# A nanobody against a clostridial ribose-5-phosphate isomerase

The target, ribose-5-phosphate isomerase from Clostridium (possibly just one domain of it): MKQDALDDLLEFVLGINGMSLEDMVDFLRKKENLYMLILIMKDYHFLHDKRVKEILGEHNKNINSTLRKAEEKILINSSFREKYFRIDEKIKKII

The starting binder, a nanobody: QVQLQESGGGLVQPGGSLRLSCAASGTDISLKVMGWYRQAPGKERELVASIIRRGFTNYAESVEGRFTISRDNVKNTLYLQMNSLKPEDTAMYYCRDLYTGSWGQGTQVTVSS

The site centres on a target helix bearing Asp8, Glu11, Gly15 and Ile16. A loop from Gly18 to Ser20 leads on to Leu21 and Asp23, while Lys90 and Ile94 lie alongside on another helix. The binder meets this surface with its three variable loops, CDR1 to CDR3, and part of its framework. Residues are numbered sequentially along each chain, without an antibody numbering scheme.

All structures here are computer models, and every effect on binding is predicted from them, not measured. Each round mutates the running best, initially the starting binder, and is compared with it.

## The loops around the target's Glu11

Round 1 changes Asn58 to Pro in CDR2, and Leu98 to Ala and Tyr99 to His in CDR3. Asn58 touches the target's Ile16 and hydrogen-bonds to its Lys90, Leu98 meets its Met19 and Leu21, and Tyr99 hydrogen-bonds to its Glu11. The predicted outcome for engagement of the target is a loss. The model cannot place the variant reliably, so new contacts are unknown, but both CDR3 mutations reduce the surface available for burial.

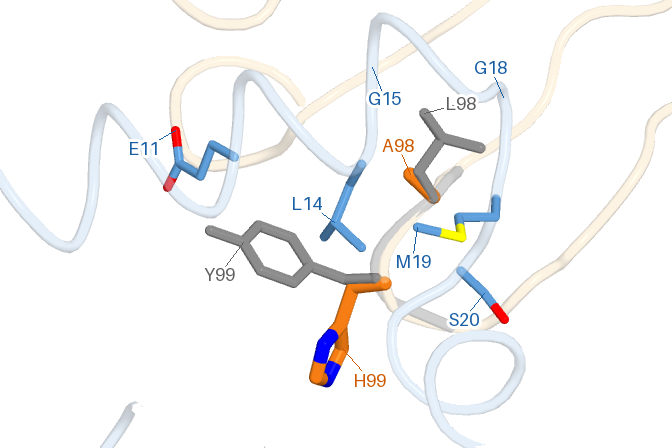
Leu98 to Ala and Tyr99 to His, overlaid on the earlier pose near target Glu11 and Met19, with old side chains gray, new ones orange and target residues blue. The close-ups each come from a single predicted structure, whose polar contacts are dashed; only those that persist from model to model count as bonds in the text.

Round 2 changes Val33 to His in CDR1 and Arg54 to Tyr in CDR2. Valine rests against the target's Glu11, and arginine forms a salt bridge with its Asp8. The pair weakens predicted binding and leaves the pose uncertain. Tyrosine cannot replace the charge, and histidine may crowd the helix.

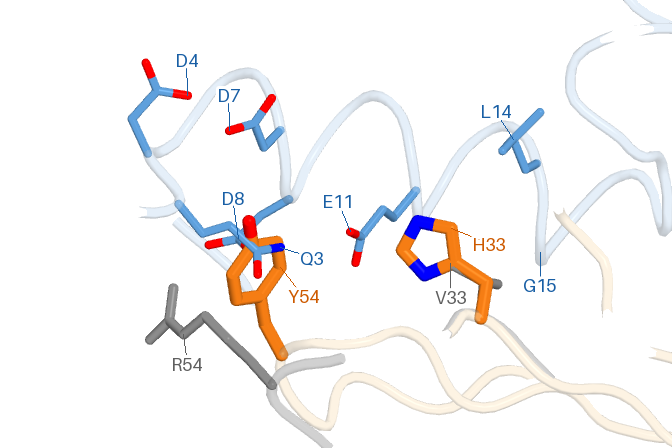
Val33 to His and Arg54 to Tyr, overlaid on the earlier pose near target Asp8 and Glu11.

Round 3 changes Ser50 to Asn in CDR2, where serine hydrogen-bonds to the backbone of the target's Gly15. In this binder, the mutation is predicted to impair binding, and no dependable pose emerges. Glycine permits a very close approach, which probably leaves too little room for asparagine.

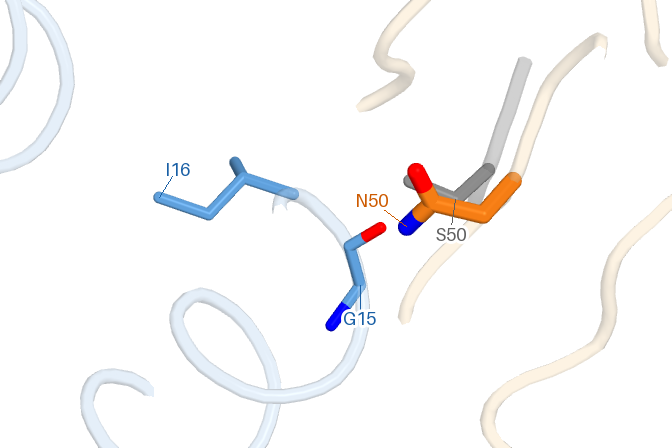
Ser50 to Asn beside target Gly15 and Ile16.

Round 4 changes Ile52 to Thr in CDR2 and Tyr99 to Glu. Both original residues lie against the target's Glu11. The computed outcome is a loss, with the placement unresolved. Repulsion between the new glutamate and the target's Glu11 is plausible, though threonine may contribute.

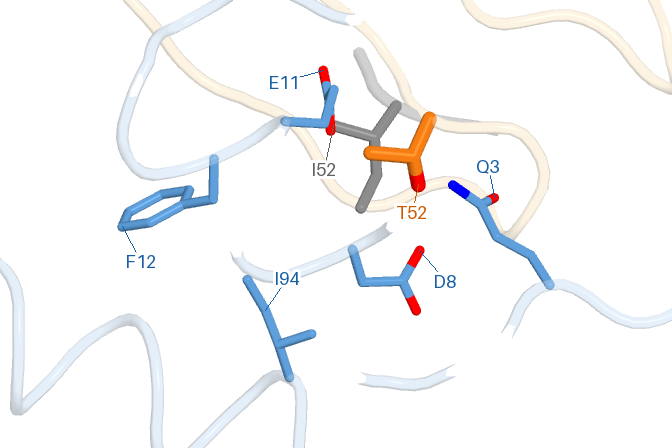
Ile52 to Thr near target Glu11, Phe12 and Ile94.

## CDR2 and the flanks of the site

Round 5 changes Arg53 to Glu, Phe56 to Thr and Gly101 to Phe. Arg53 hydrogen-bonds to the target's Gln3 and pairs with its Glu11, Phe56 leans on its Ile94, and Gly101 grazes its Ser20. Together they weaken predicted binding, and the model settles on no clear arrangement. Reversing a charge beside an acidic helix and removing a hydrophobic ring could each be costly.

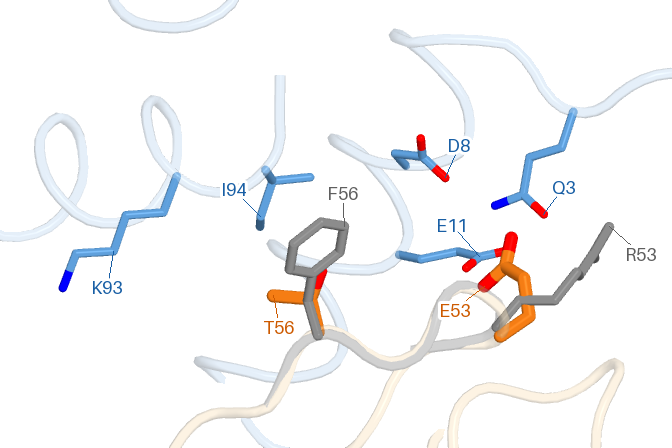
Arg53 to Glu and Phe56 to Thr, overlaid on the earlier pose near target Glu11 and Ile94.

Round 6 changes Arg54 to Ile and Phe56 to Glu, the partners of the target's Asp8 and Ile94 respectively. Introducing them is expected to impair binding, and the pose is unreliable. The variant gives up a salt bridge and puts a charge where a ring met a nonpolar side chain.

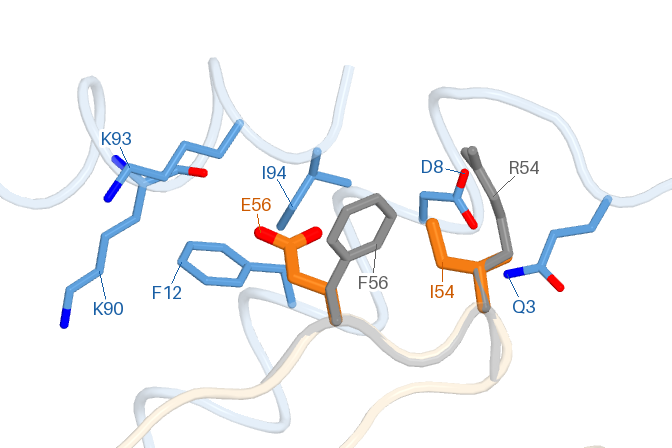
Arg54 to Ile and Phe56 to Glu, overlaid on the earlier pose near target Asp8 and Ile94.

Round 7 changes Ile52 to Leu, Tyr99 to Phe and Gly101 to Pro. The first two positions contact the target's Glu11, and the third skims its Ser20. The predicted result is a loss, without a trustworthy pose. Phenylalanine lacks tyrosine's hydrogen-bonding hydroxyl and proline restricts the backbone, but the cause is not isolated.

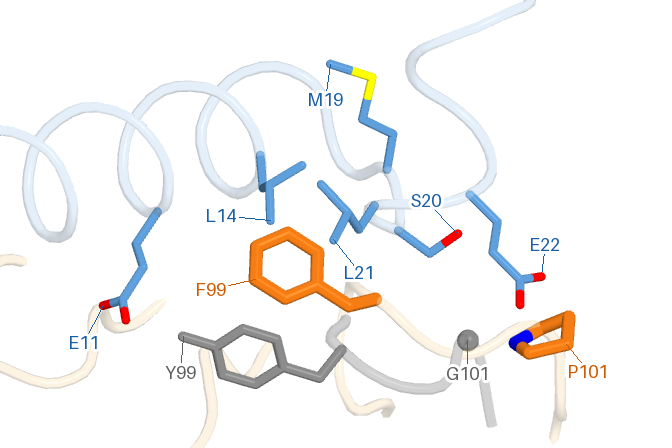
Tyr99 to Phe and Gly101 to Pro, overlaid on the earlier pose near target Glu11 and Ser20.

Round 8 changes Arg53 to His and Arg54 to Tyr, replacing the arginines paired with the target's Glu11 and Asp8. This weakens modelled binding and leaves the binder's position in doubt. Two largely neutral rings probably complement the acidic surface less well.

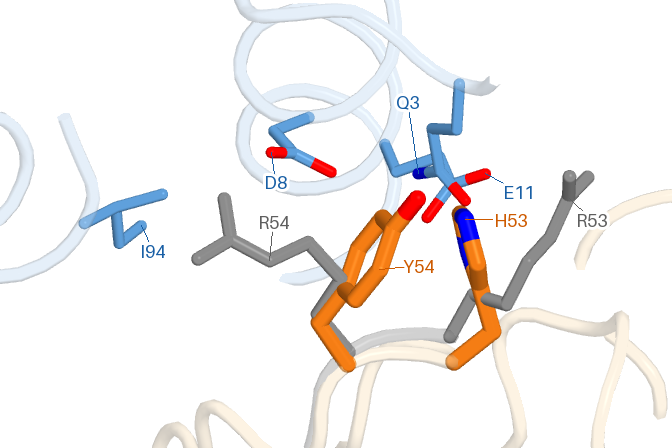
Arg53 to His and Arg54 to Tyr, overlaid on the earlier pose near target Asp8 and Glu11.

## Positions 58 and 99 and their neighbours

Round 9 changes Asn58 to Phe and Tyr99 to Trp. Asparagine contacts the target's Ile16 and Lys90, and tyrosine its Glu11. In this binder, the pair improves predicted binding, and the variant becomes the running best.

Phe58 now covers the target's Phe12, Gly15 and Ile16, while Trp99 spreads over its Leu10, Glu11, Leu14 and Leu21. The binder's Ile52 and Arg54 also reach the target's Ile94. Burying more nonpolar surface probably outweighs the polar contacts lost, including the binder's Arg53 salt bridge, although neither ring can take sole credit.

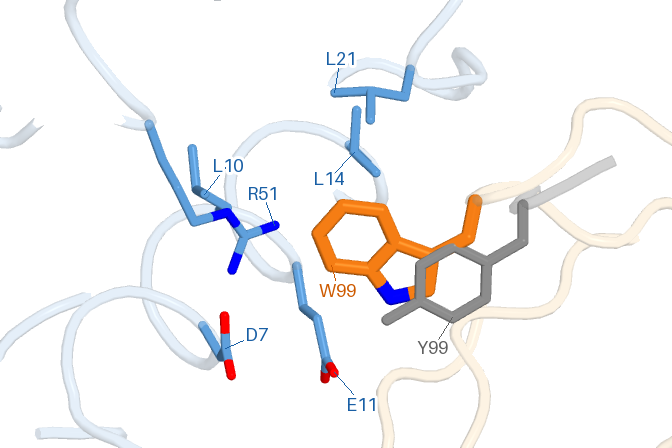
Tyr99 to Trp among target Leu10, Glu11, Leu14 and Leu21.

Round 10 changes Arg54 to Pro and Leu98 to Arg. Arg54 engages the target's Asp8 and Ile94, while Leu98 touches its Met19 and shares a backbone hydrogen bond with its Leu21. The predicted outcome is a large loss, with no secure placement. Proline removes a salt bridge, and arginine brings charge to a nonpolar contact.

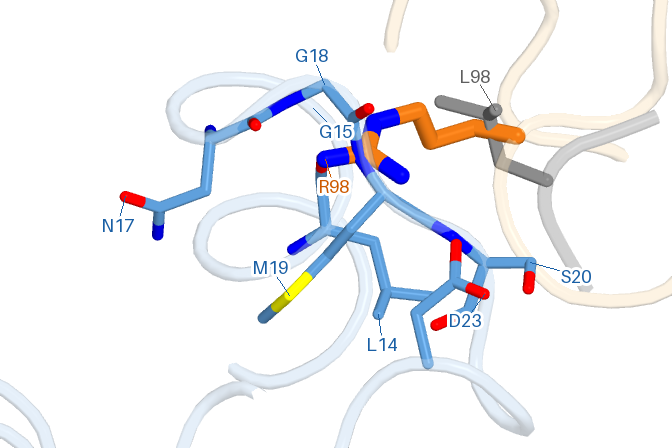
Leu98 to Arg, overlaid on the earlier pose near target Leu14, Met19 and Ser20.

Round 11 changes Arg53 to Leu and Leu98 to Phe. Arg53 hydrogen-bonds to the target's Gln3 and, through its own backbone, to Glu11; Leu98 sits by the target's Met19. The mutations greatly weaken predicted binding, and the pose is unclear. Lost positive charge or an ill-fitting ring could explain this.

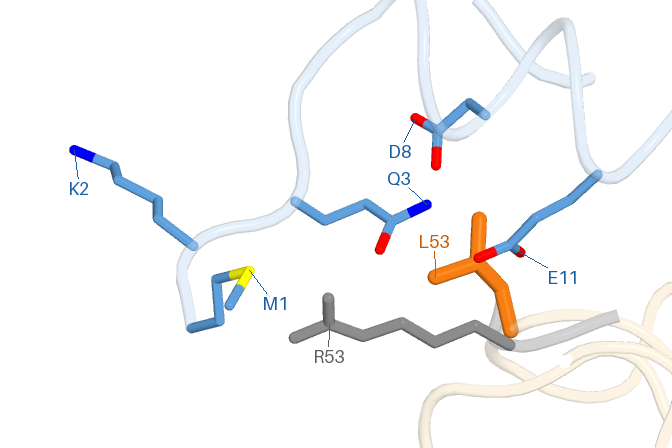
Arg53 to Leu, overlaid on the earlier pose near target Gln3, Asp8 and Glu11.

Round 12 changes Ile52 to Thr, Phe58 to Tyr and Trp99 to Phe. Isoleucine spans the target's Glu11 and Ile94, phenylalanine covers its Phe12 and Ile16, and tryptophan its leucine patch. Introduced together, these are predicted to impair binding severely, and no firm pose results. The smaller ring at 99 may cover less of the patch.

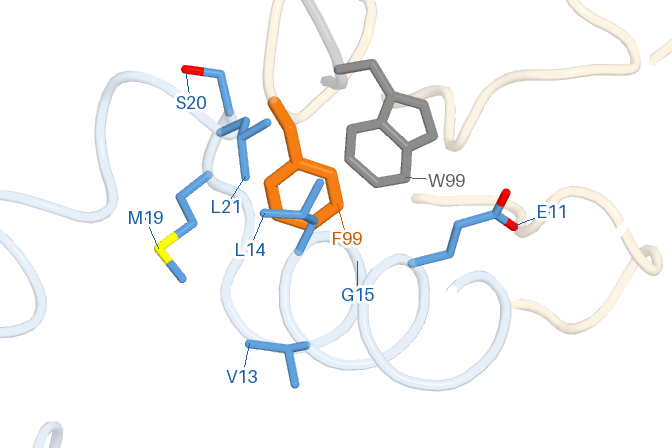
Trp99 to Phe, overlaid on the earlier pose near target Glu11, Leu14 and Leu21.

Round 13 repeats Ile52 to Thr and Phe58 to Tyr, now with Trp99 to Leu at the same leucine patch. The computed outcome is again a large loss with an uncertain pose. Leucine lacks tryptophan's breadth, but the shared mutations could account for both results.

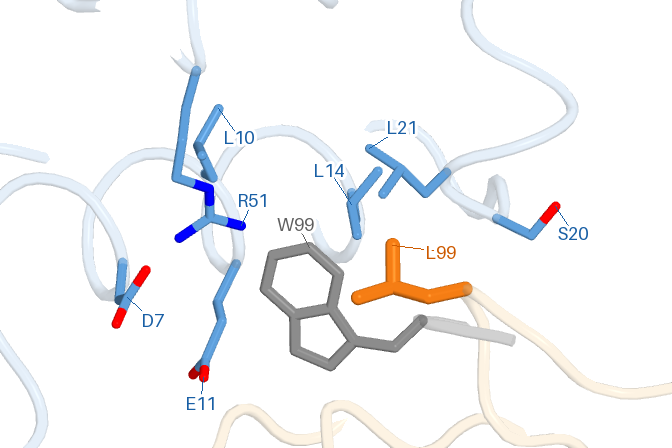
Trp99 to Leu, overlaid on the earlier pose near target Leu10, Leu14 and Leu21.

Round 14 makes Ile52 to Thr alone, shortening the side chain that touches the target's Glu11 and Ile94. It sharply weakens predicted binding, and the model loses its hold on the pose. This version of the binder seems to need isoleucine's nonpolar bulk, so the previous two rounds say little about positions 58 and 99.

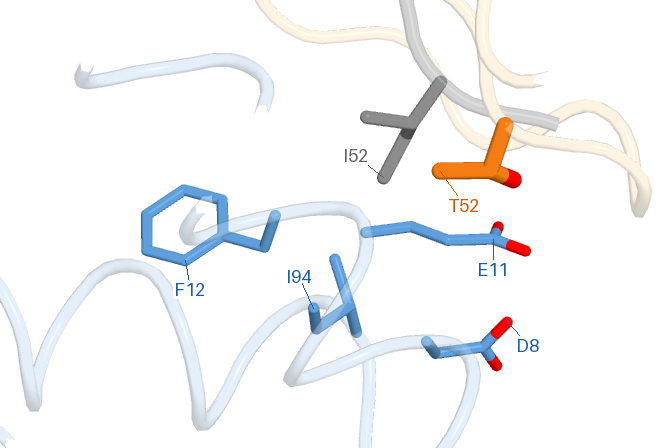
Ile52 to Thr near target Glu11 and Ile94.

## CDR1 and CDR2 along the central helix

Round 15 changes Val33 to Ala, where valine rests against the target's Glu11. In this binder, the mutation improves predicted binding and is carried into the running best. The backbone of Ala33 now hydrogen-bonds to the target's Glu11, as does the binder's Trp99, and Leu98 reaches the target's Leu14. A smaller side chain probably lets the glutamate settle among these donors, consistent with the loss when bulky histidine was tried here.

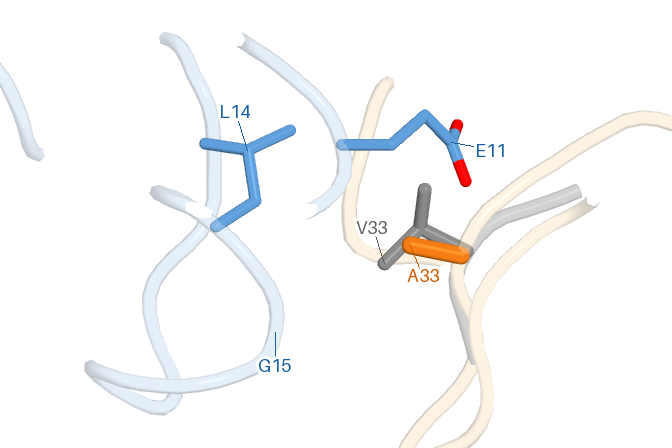
Val33 to Ala beside target Glu11, Leu14 and Gly15.

Round 16 changes Asp28 to Asn, Lys32 to Arg and Ile52 to Thr. Asp28 has no lasting target contact, Lys32 brushes the target's Glu11, and Ile52 touches its Glu11 and Ile94. The predicted outcome is a large loss, with no reliable arrangement. Given round 14, threonine is the likeliest cause.

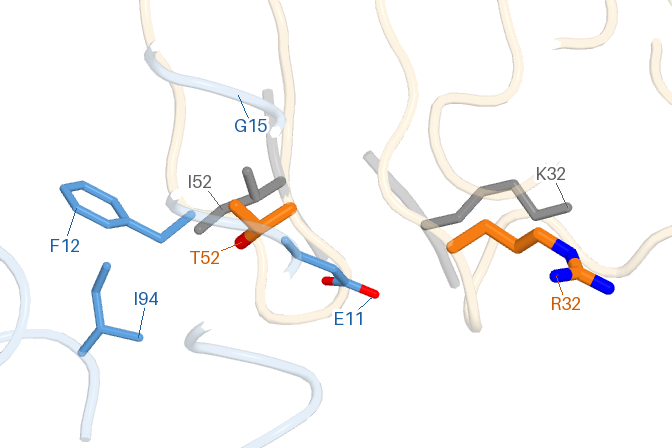
Ile52 to Thr and Lys32 to Arg near target Glu11, Phe12 and Ile94.

Round 17 makes Lys32 to Arg alone, at the fringe of the target's Glu11. It has essentially no effect on predicted binding and is not kept. Arginine preserves both the charge and the glancing contact.

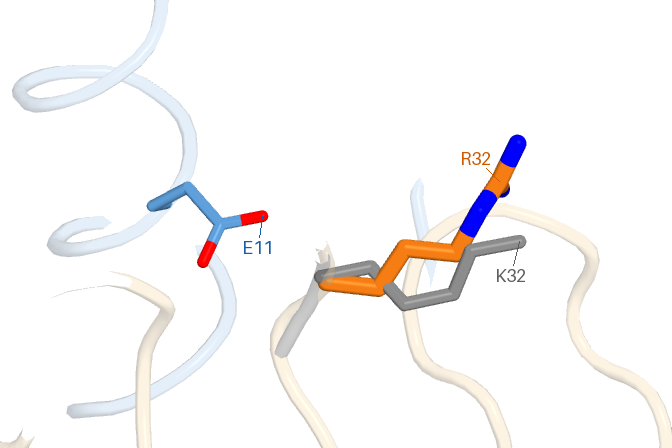
Lys32 to Arg beside target Glu11.

Round 18 changes Ile29 to Ser, Lys32 to Arg and Phe58 back to Asn. Ile29 makes no steady contact, Lys32 brushes the target's Glu11, and Phe58 covers its Phe12, Gly15 and Ile16. Introducing them leaves predicted binding about the same, so the running best stands. Arg32 gains salt bridges to the target's Asp7 and Glu11, but Asn58 only skims the surface and the binder's Ala33 loses its hydrogen bond. Gains and losses may cancel.

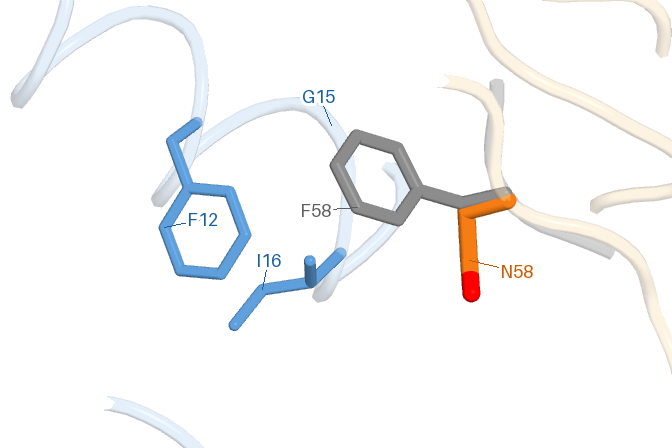
Phe58 to Asn near target Phe12, Gly15 and Ile16.

Round 19 combines Ile29 to Ser, away from the target, with Ile52 to Thr and Phe58 to Asn, which face its Glu11 and Ile94 and its Phe12 to Ile16 stretch respectively. The predicted outcome is an improvement, and all three enter the running best.

Thr52 keeps contact with the target's Glu11, and Asn58 meets its Ile16. The binder's Lys32 and Ala33 nestle against that same glutamate, while Trp99 loses its hydrogen bond but extends to the target's Asp7. Threonine, costly earlier, may suit a slightly different seating once the ring at 58 is gone. The contacts do not settle this, and Ser29 could act indirectly.

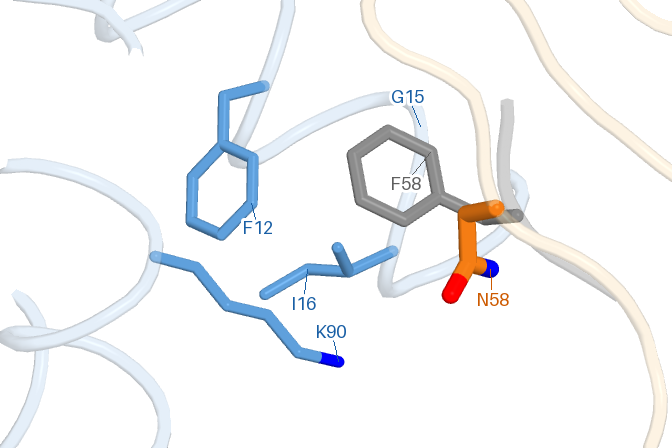
Phe58 to Asn near target Phe12, Gly15, Ile16 and Lys90.

## The whole interface

The best design overall comes from round 19: QVQLQESGGGLVQPGGSLRLSCAASGTDSSLKAMGWYRQAPGKERELVASITRRGFTNYAESVEGRFTISRDNVKNTLYLQMNSLKPEDTAMYYCRDLWTGSWGQGTQVTVSS

It differs from the start by Ile29 to Ser, Val33 to Ala, Ile52 to Thr and Tyr99 to Trp. Its interface is confidently modelled, and its predicted binding is far better.

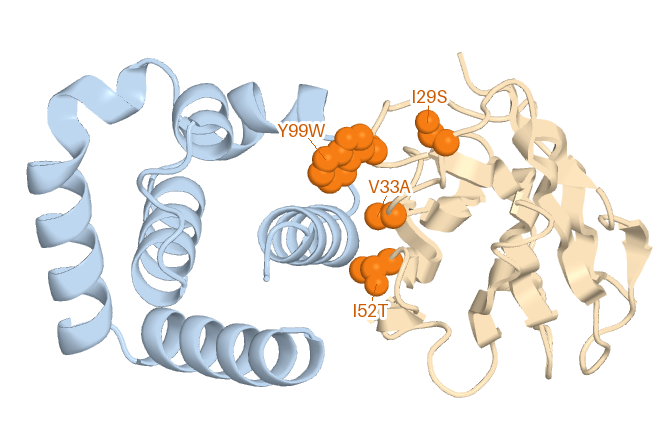
The final complex, with the target pale blue, the binder pale orange and side chains that differ from the start as orange spheres.

The predictions favor a binder that closely surrounds the target's Glu11, with a small residue at 33 and backbone hydrogen bonds from 33 and 53. They favor tryptophan at 99 over the target's Leu10, Leu14 and Leu21, with Leu98 alongside and Phe56 against the target's Phe12 and Ile94. The acidic rim suits positive charge: the binder's Arg54 pairs with the target's Asp4 and Asp8, and Arg96 with its Asp23. The binder's Ser50 and Tyr37 hydrogen-bond to the backbone at the target's Gly15 and Gly18.

The models argue against enlarging positions 33 and 50, placing acids near the acidic helix, or replacing Arg53, Arg54, Phe56 and Leu98, though most of that evidence comes from combined mutations. Positions 52 and 58 are best chosen together: isoleucine is favored with Phe58, while threonine helps form a better design only in the company of Asn58, Ser29, Ala33 and Trp99.